Target, the small FeS subunit of nicotinate dehydrogenase: MILHFILNGEEKTMEVPGEKRLLDFIREDLHLTGTKEGCGEGECGACTVILNGQAIHSCLTVAGQLEGSELLTIEGLEKNGEMDAIQKAFIKKSAIQCGFCTSGMVMSAKALLLHNPTPTQEEIKRAIAGNICRCSGYREIKDAIQEAAESGMGGAT

Starting design, a 66-residue minibinder: GYSEEVERRMYENNKRFYAGFEDPEEALKFYIRITRRRIKEKPKNREFYEAKLRVLERILREVRAQ

Computed backbone of the complex, before any changes:
């Protein structure tokens, strides 16, 4: 099928099998490898992207869902050579140890702050509950999300 | 703008997307606000976002009528 969608702020028209996994389309056809496959079953969150402002598991989503939609991946968070406030906060709070799980955590955090720019600690915990990271401490991740929220720029798109 | 066929496919896909929410009205209202902001801030994509806004507002009216 022919898909018409926004990818990281840029309009795209592409032909793809509508039943192809969104994760595979992102990595194989769009060549955006920052989105990772962990479990492939929606349990670890490594594949998290933002579709129409919502955090979703790209390993459980079909590419056909892109029709008339906006897709934001980790590569799309940097604008004009400047990292997103969430990425900056993750670095500042030492929440990045390896890159494998961090992209999914950052995307879950971004989706939260788009919807709720002043989240409580409980809301932060819930937003990342679907993301497993063995490399970083969850305290550092939560602190980073809180700092990005307090900056007032965490929900910027 | 967008052809009637492209906008119709956009409507059908977005309708299915929002049907999966426990509170579709809240999700639609949120993204309508985002889409209106995009129209103002992203002029190179304005035709896409104007079509999307028409689609989302139609779906919101249908959800409210149920």
């Amino acid at each position: 099928m022919i898909l018409h969608f926004i990818l990281n702020g840029e309009e795209k028209t592409m032909e793809v099998p509508g039943e192809k996994r969104l994760l595979d389309f992102i990595r194989e056809d769009l060549h955006l490898t920052g989105t990772k496959e962990g479990c492939g079953e929606g349990e670890c969150g490594a594949c998290t992207v933002i579709l129409n402002g919502q955090a979703i598991h790209s390993c459980l989503t079909v590419a056909g869902q892109l029709e008339g939609s906006e897709l934001l991946t980790i590569e799309g968070l940097e604008k004009n050579g400047e990292m997103d406030a969430i990425q900056k906060a993750f670095i500042k709070k030492s929440a990045i140890q390896c890159g494998f799980c961090t992209s999914g955590m950052v995307m879950s955090a971004k989706a939260l702050l788009l919807h709720n720019p002043t989240p409580t600690q409980e809301e932060i915990k819930r937003a990342i509950a679907g993301n497993i990271c063995r490399c970083s401490g969850y305290r550092e991740i939560k602190d980073a999300i809180q700092e990005a929220a307090e900056s007032g720029m965490g929900g910027a798109t | 703008g967008y052809s009637e066929e492209v906008e119709r496919r956009m409507y059908e896909n977005n309708k299915r997307f929002y049907a999966g929410f426990e509170d579709p009205e809240e999700a639609l209202k949120f993204y309508i606000r985002i889409t209106r902001r995009r129209i103002k801030e992203k002029p190179k994509n304005r035709e896409f976002y104007e079509a999307k806004l028409r689609v989302l507002e139609r779906i919101l009216r249908e959800v409210r009528a149920q």

The site spanned target strands carrying Phe5, Ile6, Leu51 and Gln54, and loops around Asn52 and from Glu67 to Glu70. It offered the binder's three helices nonpolar side chains, exposed backbone and acidic groups. Every structure here was modelled, and every binding outcome was predicted from those models rather than measured.

The first step, p.Met10Lys, left the design a far weaker predicted binder. Binder Met10 had rested on target Gly68, and the variant could not be placed reliably. Glycine leaves the backbone exposed, a surface that probably suited a flexible nonpolar chain better than a charge.

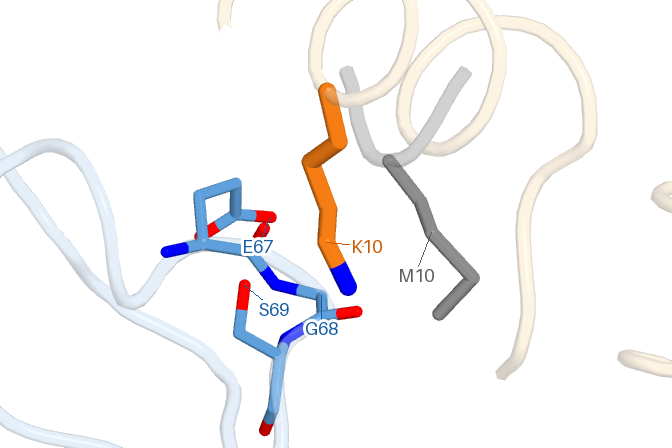
p.Met10Lys laid onto the earlier pose near target Gly68, with the old side chain gray, the new one orange and target residues blue. In every panel, a dashed line is a polar contact in that particular model; the text goes by what most predictions agree on, which may be fewer bonds.

The predicted outcome of p.Tyr2Phe, p.Lys44Leu and p.Lys52Arg was a greatly destabilized complex, with no dependable pose. Binder Tyr2 had hydrogen-bonded to target Glu11, Lys44 had paired with target Glu10, and Lys52 had hydrogen-bonded to target Asn52 and the Gly68 backbone. Disturbing any of these polar links could have mattered.

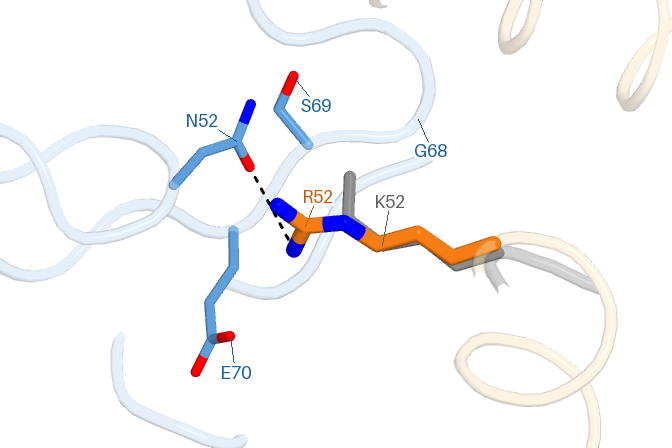
p.Lys52Arg beside target Asn52 and Gly68.

Owing to p.Tyr2Phe, p.Asn13Phe and p.Tyr31Arg, the modelled complex weakened sharply and its arrangement became uncertain. Binder Asn13 had hydrogen-bonded to the target backbone at Gln65 and Glu67, while Tyr31 had covered target Asn52 and Gly53 and bonded to Glu70. A ring at 13 may have crowded the backbone, though that mutation was not isolated.

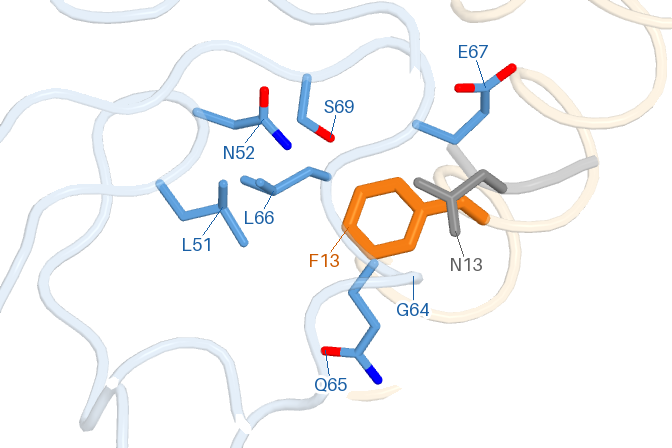
p.Asn13Phe near target Gln65 and Glu67.

Together, p.Asn13Lys, p.Asn14Arg, p.Phe17Ser and p.Arg38Asn seemed to hurt predicted binding badly, and no convincing complex emerged. They removed asparagines that gripped the target backbone, a ring lying against target Leu51, Asn52 and Gln54, and a salt bridge to target Glu70.

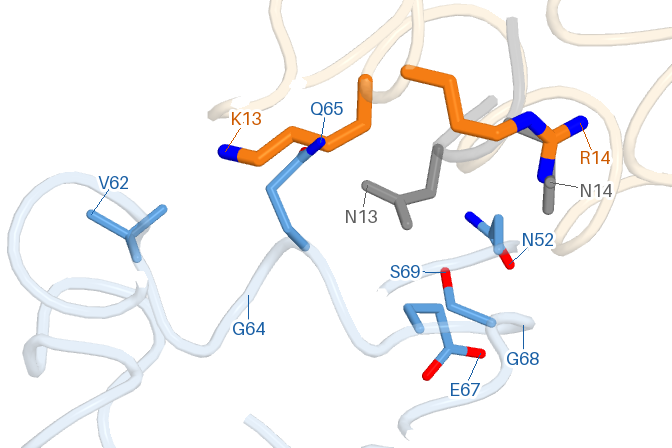
p.Asn13Lys and p.Asn14Arg laid onto the earlier pose near target Gln65, Glu67 and Gly68.

The model suggested that p.Asn13Lys, p.Phe17Met, p.Phe30Thr and p.Arg38Glu left affinity far lower, without a trustworthy placement. Binder Phe30 had leaned on target Leu114 and His115, which threonine might struggle to reach. Reversing the binder's charge at 38 plausibly turned attraction to target Glu70 into repulsion.

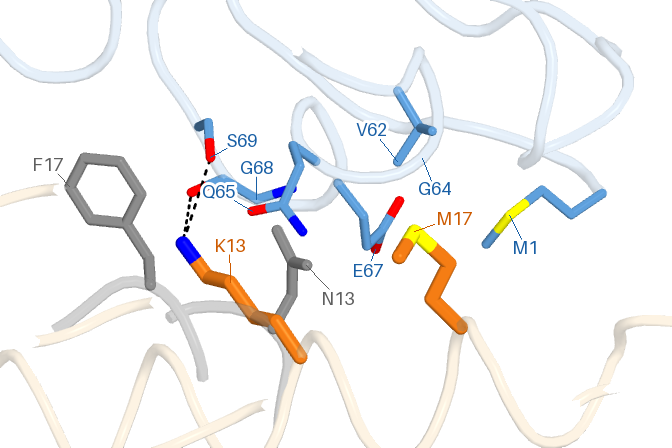
p.Asn13Lys and p.Phe17Met with target Gln65, Glu67 and Gly68.

Once p.Arg8Glu, p.Lys29Glu and p.Tyr31Asn went in, the starting design was outperformed in predicted binding, and all three were carried forward. Binder Asn31 gave up tyrosine's contacts with target Gly53 and Glu70, but stayed against Asn52 and hydrogen-bonded to its backbone. Binder Met10 also gained contact with target Glu67. Positions 8 and 29 had no steady target contact before or after, yet their charge reversals could have contributed.

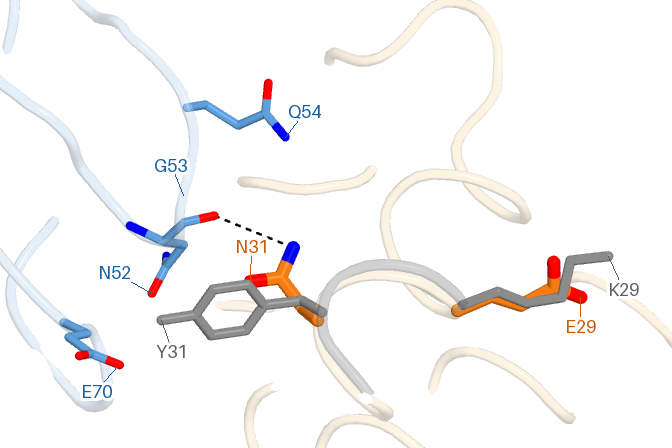
p.Tyr31Asn and p.Lys29Glu with target Asn52, Gly53 and Glu70.

Introducing p.Arg16Lys, p.Lys42Gln, p.Lys44Arg and p.Phe48Ile left a much weaker predicted binder than the best design so far, with no settled pose. Binder Arg16 and Lys44 had only grazed the target, and Lys42 had faced the like charge of target Lys79. The likeliest loss was therefore binder Phe48, whose broad ring had covered target Phe5, Ile6 and Gly68.

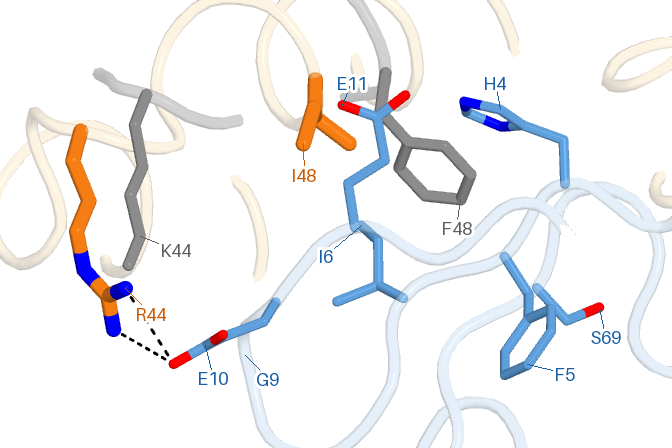
p.Phe48Ile and p.Lys44Arg near target Phe5, Ile6 and Glu10.

The computed outcome of p.Val6Leu, p.Phe17Met and p.Asn31Tyr was severe destabilization, leaving the new contacts unclear. Binder Val6 had touched target His4, and Phe17 target Leu51 and Asn52. Tyrosine at 31 had been compatible with docking in the starting design, so suspicion fell more on the other mutations.

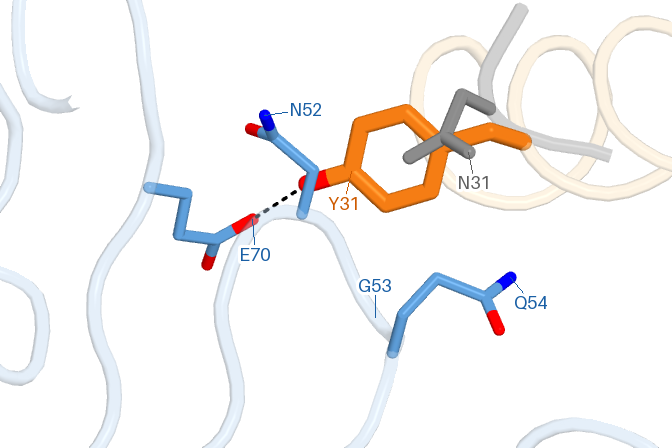
p.Asn31Tyr beside target Asn52, Gly53 and Glu70.

Owing to p.Asn13Ala, the predicted complex strengthened, and the mutation was kept. Binder Asn13 had hydrogen-bonded to the backbone of target Gln65 and Glu67. Alanine still lay against Glu67 and bonded to Gln65 through its own backbone. A buried amide must shed water to make its bonds, so a small, helix-favoring methyl group may have been the cheaper fit.

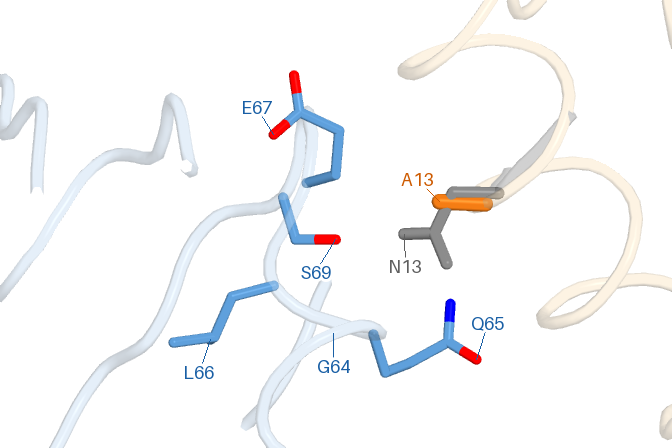
p.Asn13Ala beside target Gln65 and Glu67.

The set p.Tyr2His, p.Tyr18Phe and p.Asn31Phe seemed to hurt modelled binding greatly, and docking became unreliable. Binder Tyr2 had contacted target His4 and Glu11, while Tyr18 only brushed target Asn52. Phenylalanine at 31 could not supply a side-chain hydrogen bond to the target backbone, but its bulk, or histidine's shorter reach, might equally have been responsible.

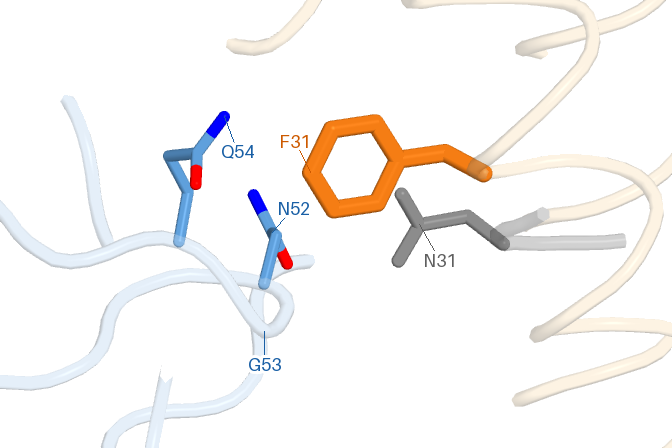
p.Asn31Phe near target Asn52, Gly53 and Gln54.

According to the model, p.Val6Leu, p.Arg16Phe, p.Phe30Arg and p.Arg38Lys left affinity much lower and the pose unresolved. Arginine at binder position 30 put a charge where a ring had met target Leu114 and His115. Lysine at 38 kept its charge, but perhaps could not span target Glu70 and Thr157 as arginine had.

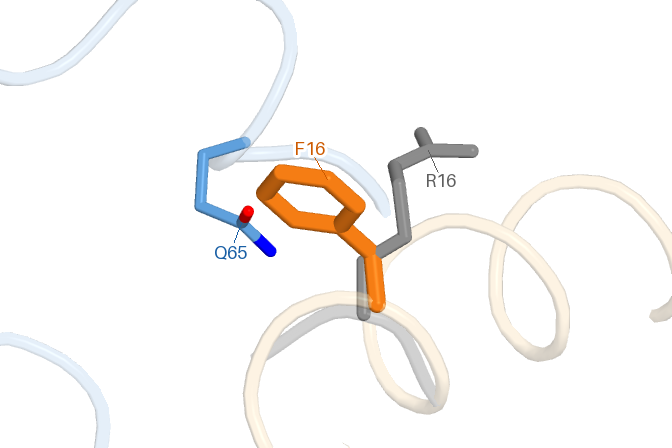
p.Arg16Phe laid onto the earlier pose beside target Gln65.

With p.Phe30Tyr in place, the best design so far was roughly matched in predicted binding. The binder's new ring stayed on target His115 but no longer rested on Leu114. The hydroxyl appeared tolerable without being useful, and Phe30 was retained.

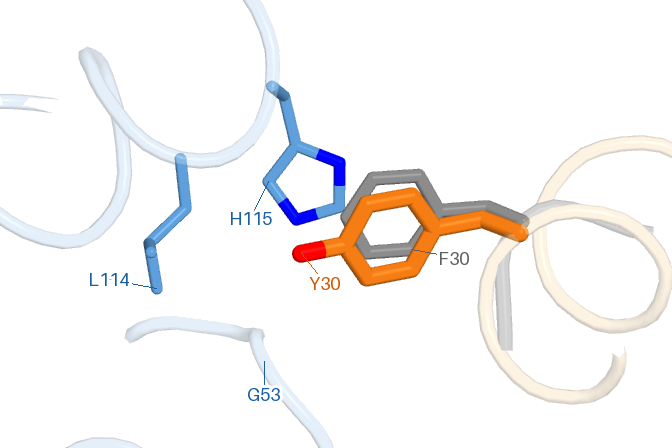
p.Phe30Tyr near target Leu114 and His115.

Combining p.Tyr2Phe, p.Phe17Trp and p.Phe21Lys left a weaker predicted binder. Binder Trp17 kept the old ring's contacts and added target Ile56, and Lys21 still lay on target Gln54. Binder Phe2, however, lost the packing on target His4 and the hydrogen bond to Glu11. The missing hydroxyl was a plausible cause, though wider contact at 17 need not have meant a better fit.

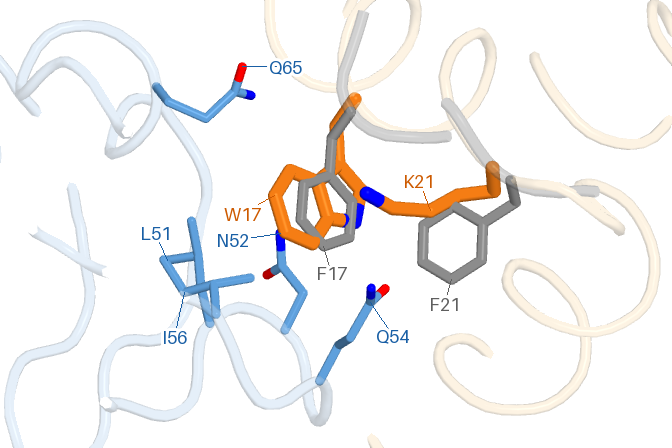
p.Phe17Trp and p.Phe21Lys with target Leu51, Gln54 and Ile56.

For p.Arg16Glu, p.Phe48Trp and p.Tyr49Leu, the predicted outcome was a far less stable complex of uncertain geometry. Binder Phe48 and Tyr49 had both pressed on target Ile6, with Tyr49 also hydrogen-bonding to target Glu70. Enlarging one ring while removing its neighbor may have spoiled that shared packing.

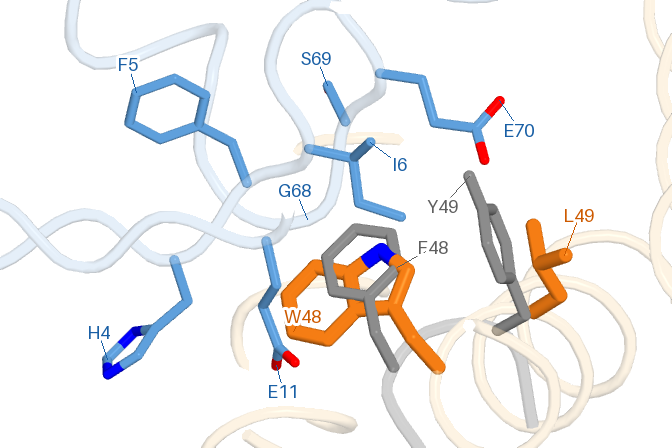
p.Phe48Trp and p.Tyr49Leu near target Phe5, Ile6 and Glu70.

Owing to p.Met10Glu, p.Asn45Glu and p.Phe48Tyr, the computed complex weakened greatly and lost its defined pose. Binder Met10 had lain on target Glu67 and Gly68, and Asn45 had touched target Ile6 and bonded to the Gly9 backbone. New acids probably suited this acidic neighborhood poorly, and the hydroxyl at 48 may have lacked room.

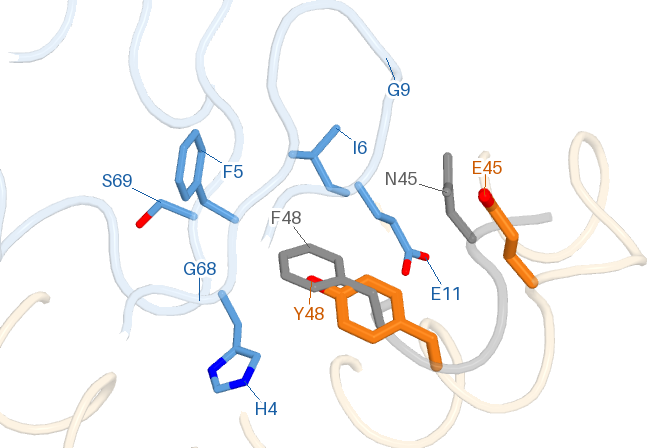
p.Phe48Tyr and p.Asn45Glu near target Ile6, Gly9 and Glu11.

The mutations p.Phe17Met, p.Phe30Arg and p.Tyr49Phe seemed very harmful to predicted binding, and yielded no credible placement. The binder lost the rings facing target Leu51 and Leu114, along with the hydroxyl that had reached target Glu70. Their separate effects could not be untangled.

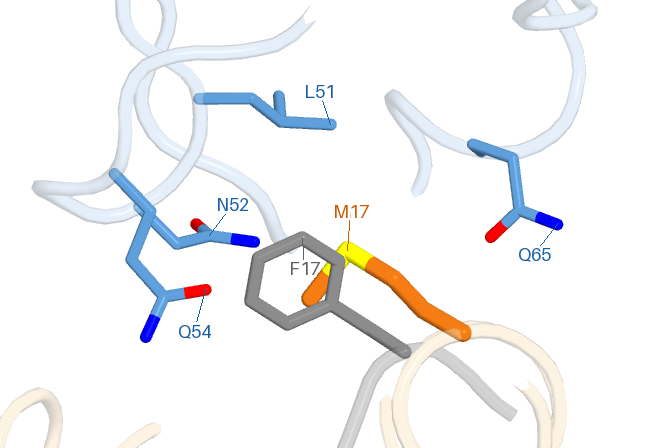
p.Phe17Met among target Leu51, Asn52, Gln54 and Gln65.

The model suggested that p.Phe21Leu, p.Asn31Met, p.Lys42Arg and p.Glu47Arg left affinity higher than before, and all four were kept. Binder Arg47 formed a salt bridge with target Glu11, where glutamate had made no steady contact, and binder Arg9 regained one with target Glu67. Binder Leu21 still met target Gln54, and Arg42 remained near the like charge of target Lys79. Binder Met31 lay on target Asn52 without the backbone hydrogen bond, so that bond was dispensable here. Better charge pairing was a reasonable explanation, but no mutation was tested alone.

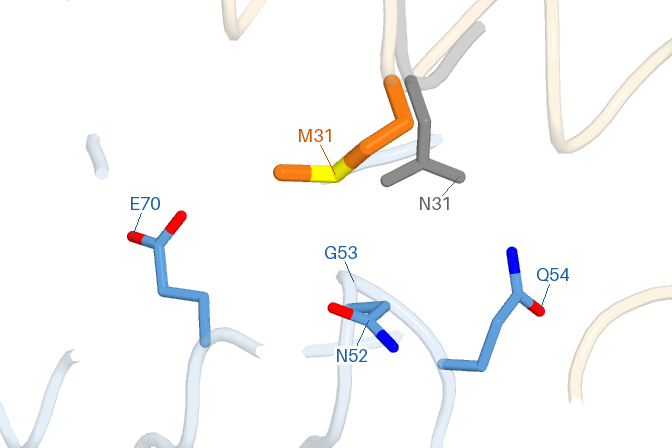
p.Asn31Met beside target Asn52, Gly53 and Gln54.

When p.Phe17Ile went in, the best design so far remained by far the better predicted binder. Binder Phe17 had spread across target Leu51, Asn52, Gln54 and Gln65, and the variant found no reliable position. Isoleucine is also nonpolar, but shorter and branched near the backbone, which suggested that reach and shape mattered here.

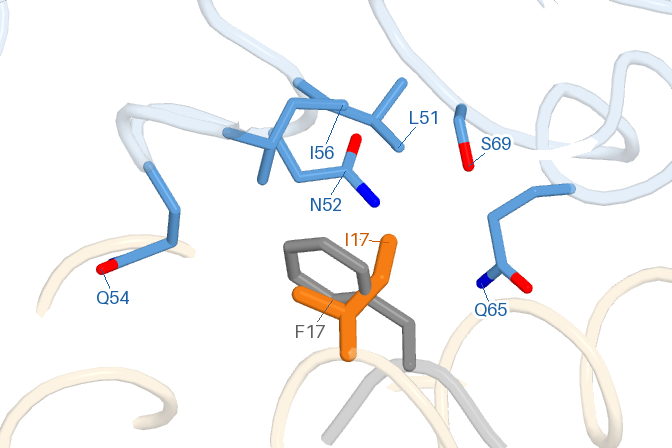
p.Phe17Ile among target Leu51, Asn52, Gln54 and Gln65.

The best design overall carried p.Arg8Glu, p.Asn13Ala, p.Phe21Leu, p.Lys29Glu, p.Tyr31Met, p.Lys42Arg and p.Glu47Arg, and was predicted to bind far better than the start: GYSEEVEERMYEANKRFYAGLEDPEEALEFMIRITRRRIKERPKNRRFYEAKLRVLERILREVRAQ

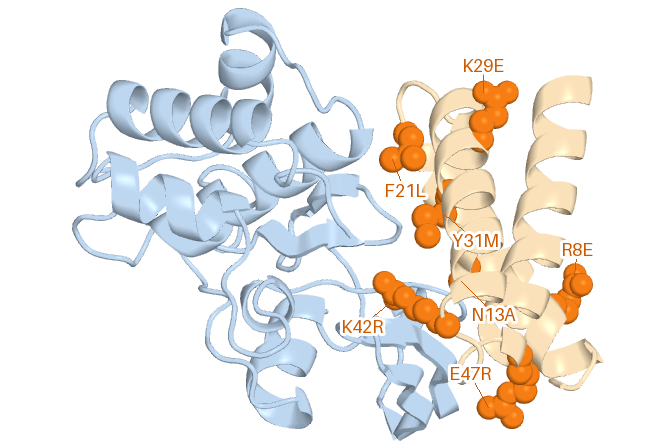
The final complex, with the target pale blue, the binder pale orange and side chains that differ from the start as orange spheres.

The predictions favored a nonpolar center on the binder: Met10 over target Gly68, Phe17 against target Leu51, and Phe48 and Tyr49 on target Ile6. Single mutations supported methionine at 10, a flat ring at 17 and a small alanine at 13, while either phenylalanine or tyrosine served at 30, beside target His115. Binder position 31 accommodated asparagine or methionine against target Asn52.

Around that center, the favored design paired binder Arg9, Arg38 and Arg47 with target Glu67, Glu70 and Glu11, respectively. It also kept hydrogen bonds from binder Tyr2 to target Glu11, and from binder Asn14, Asn45 and Lys52 to the target backbone. The predictions argued most clearly against lysine at binder position 10 and isoleucine at 17. More tentatively, since the mutations came in groups, they discouraged bulky residues at 13, replacements for Tyr2 or Phe48, and acids facing the target's glutamates.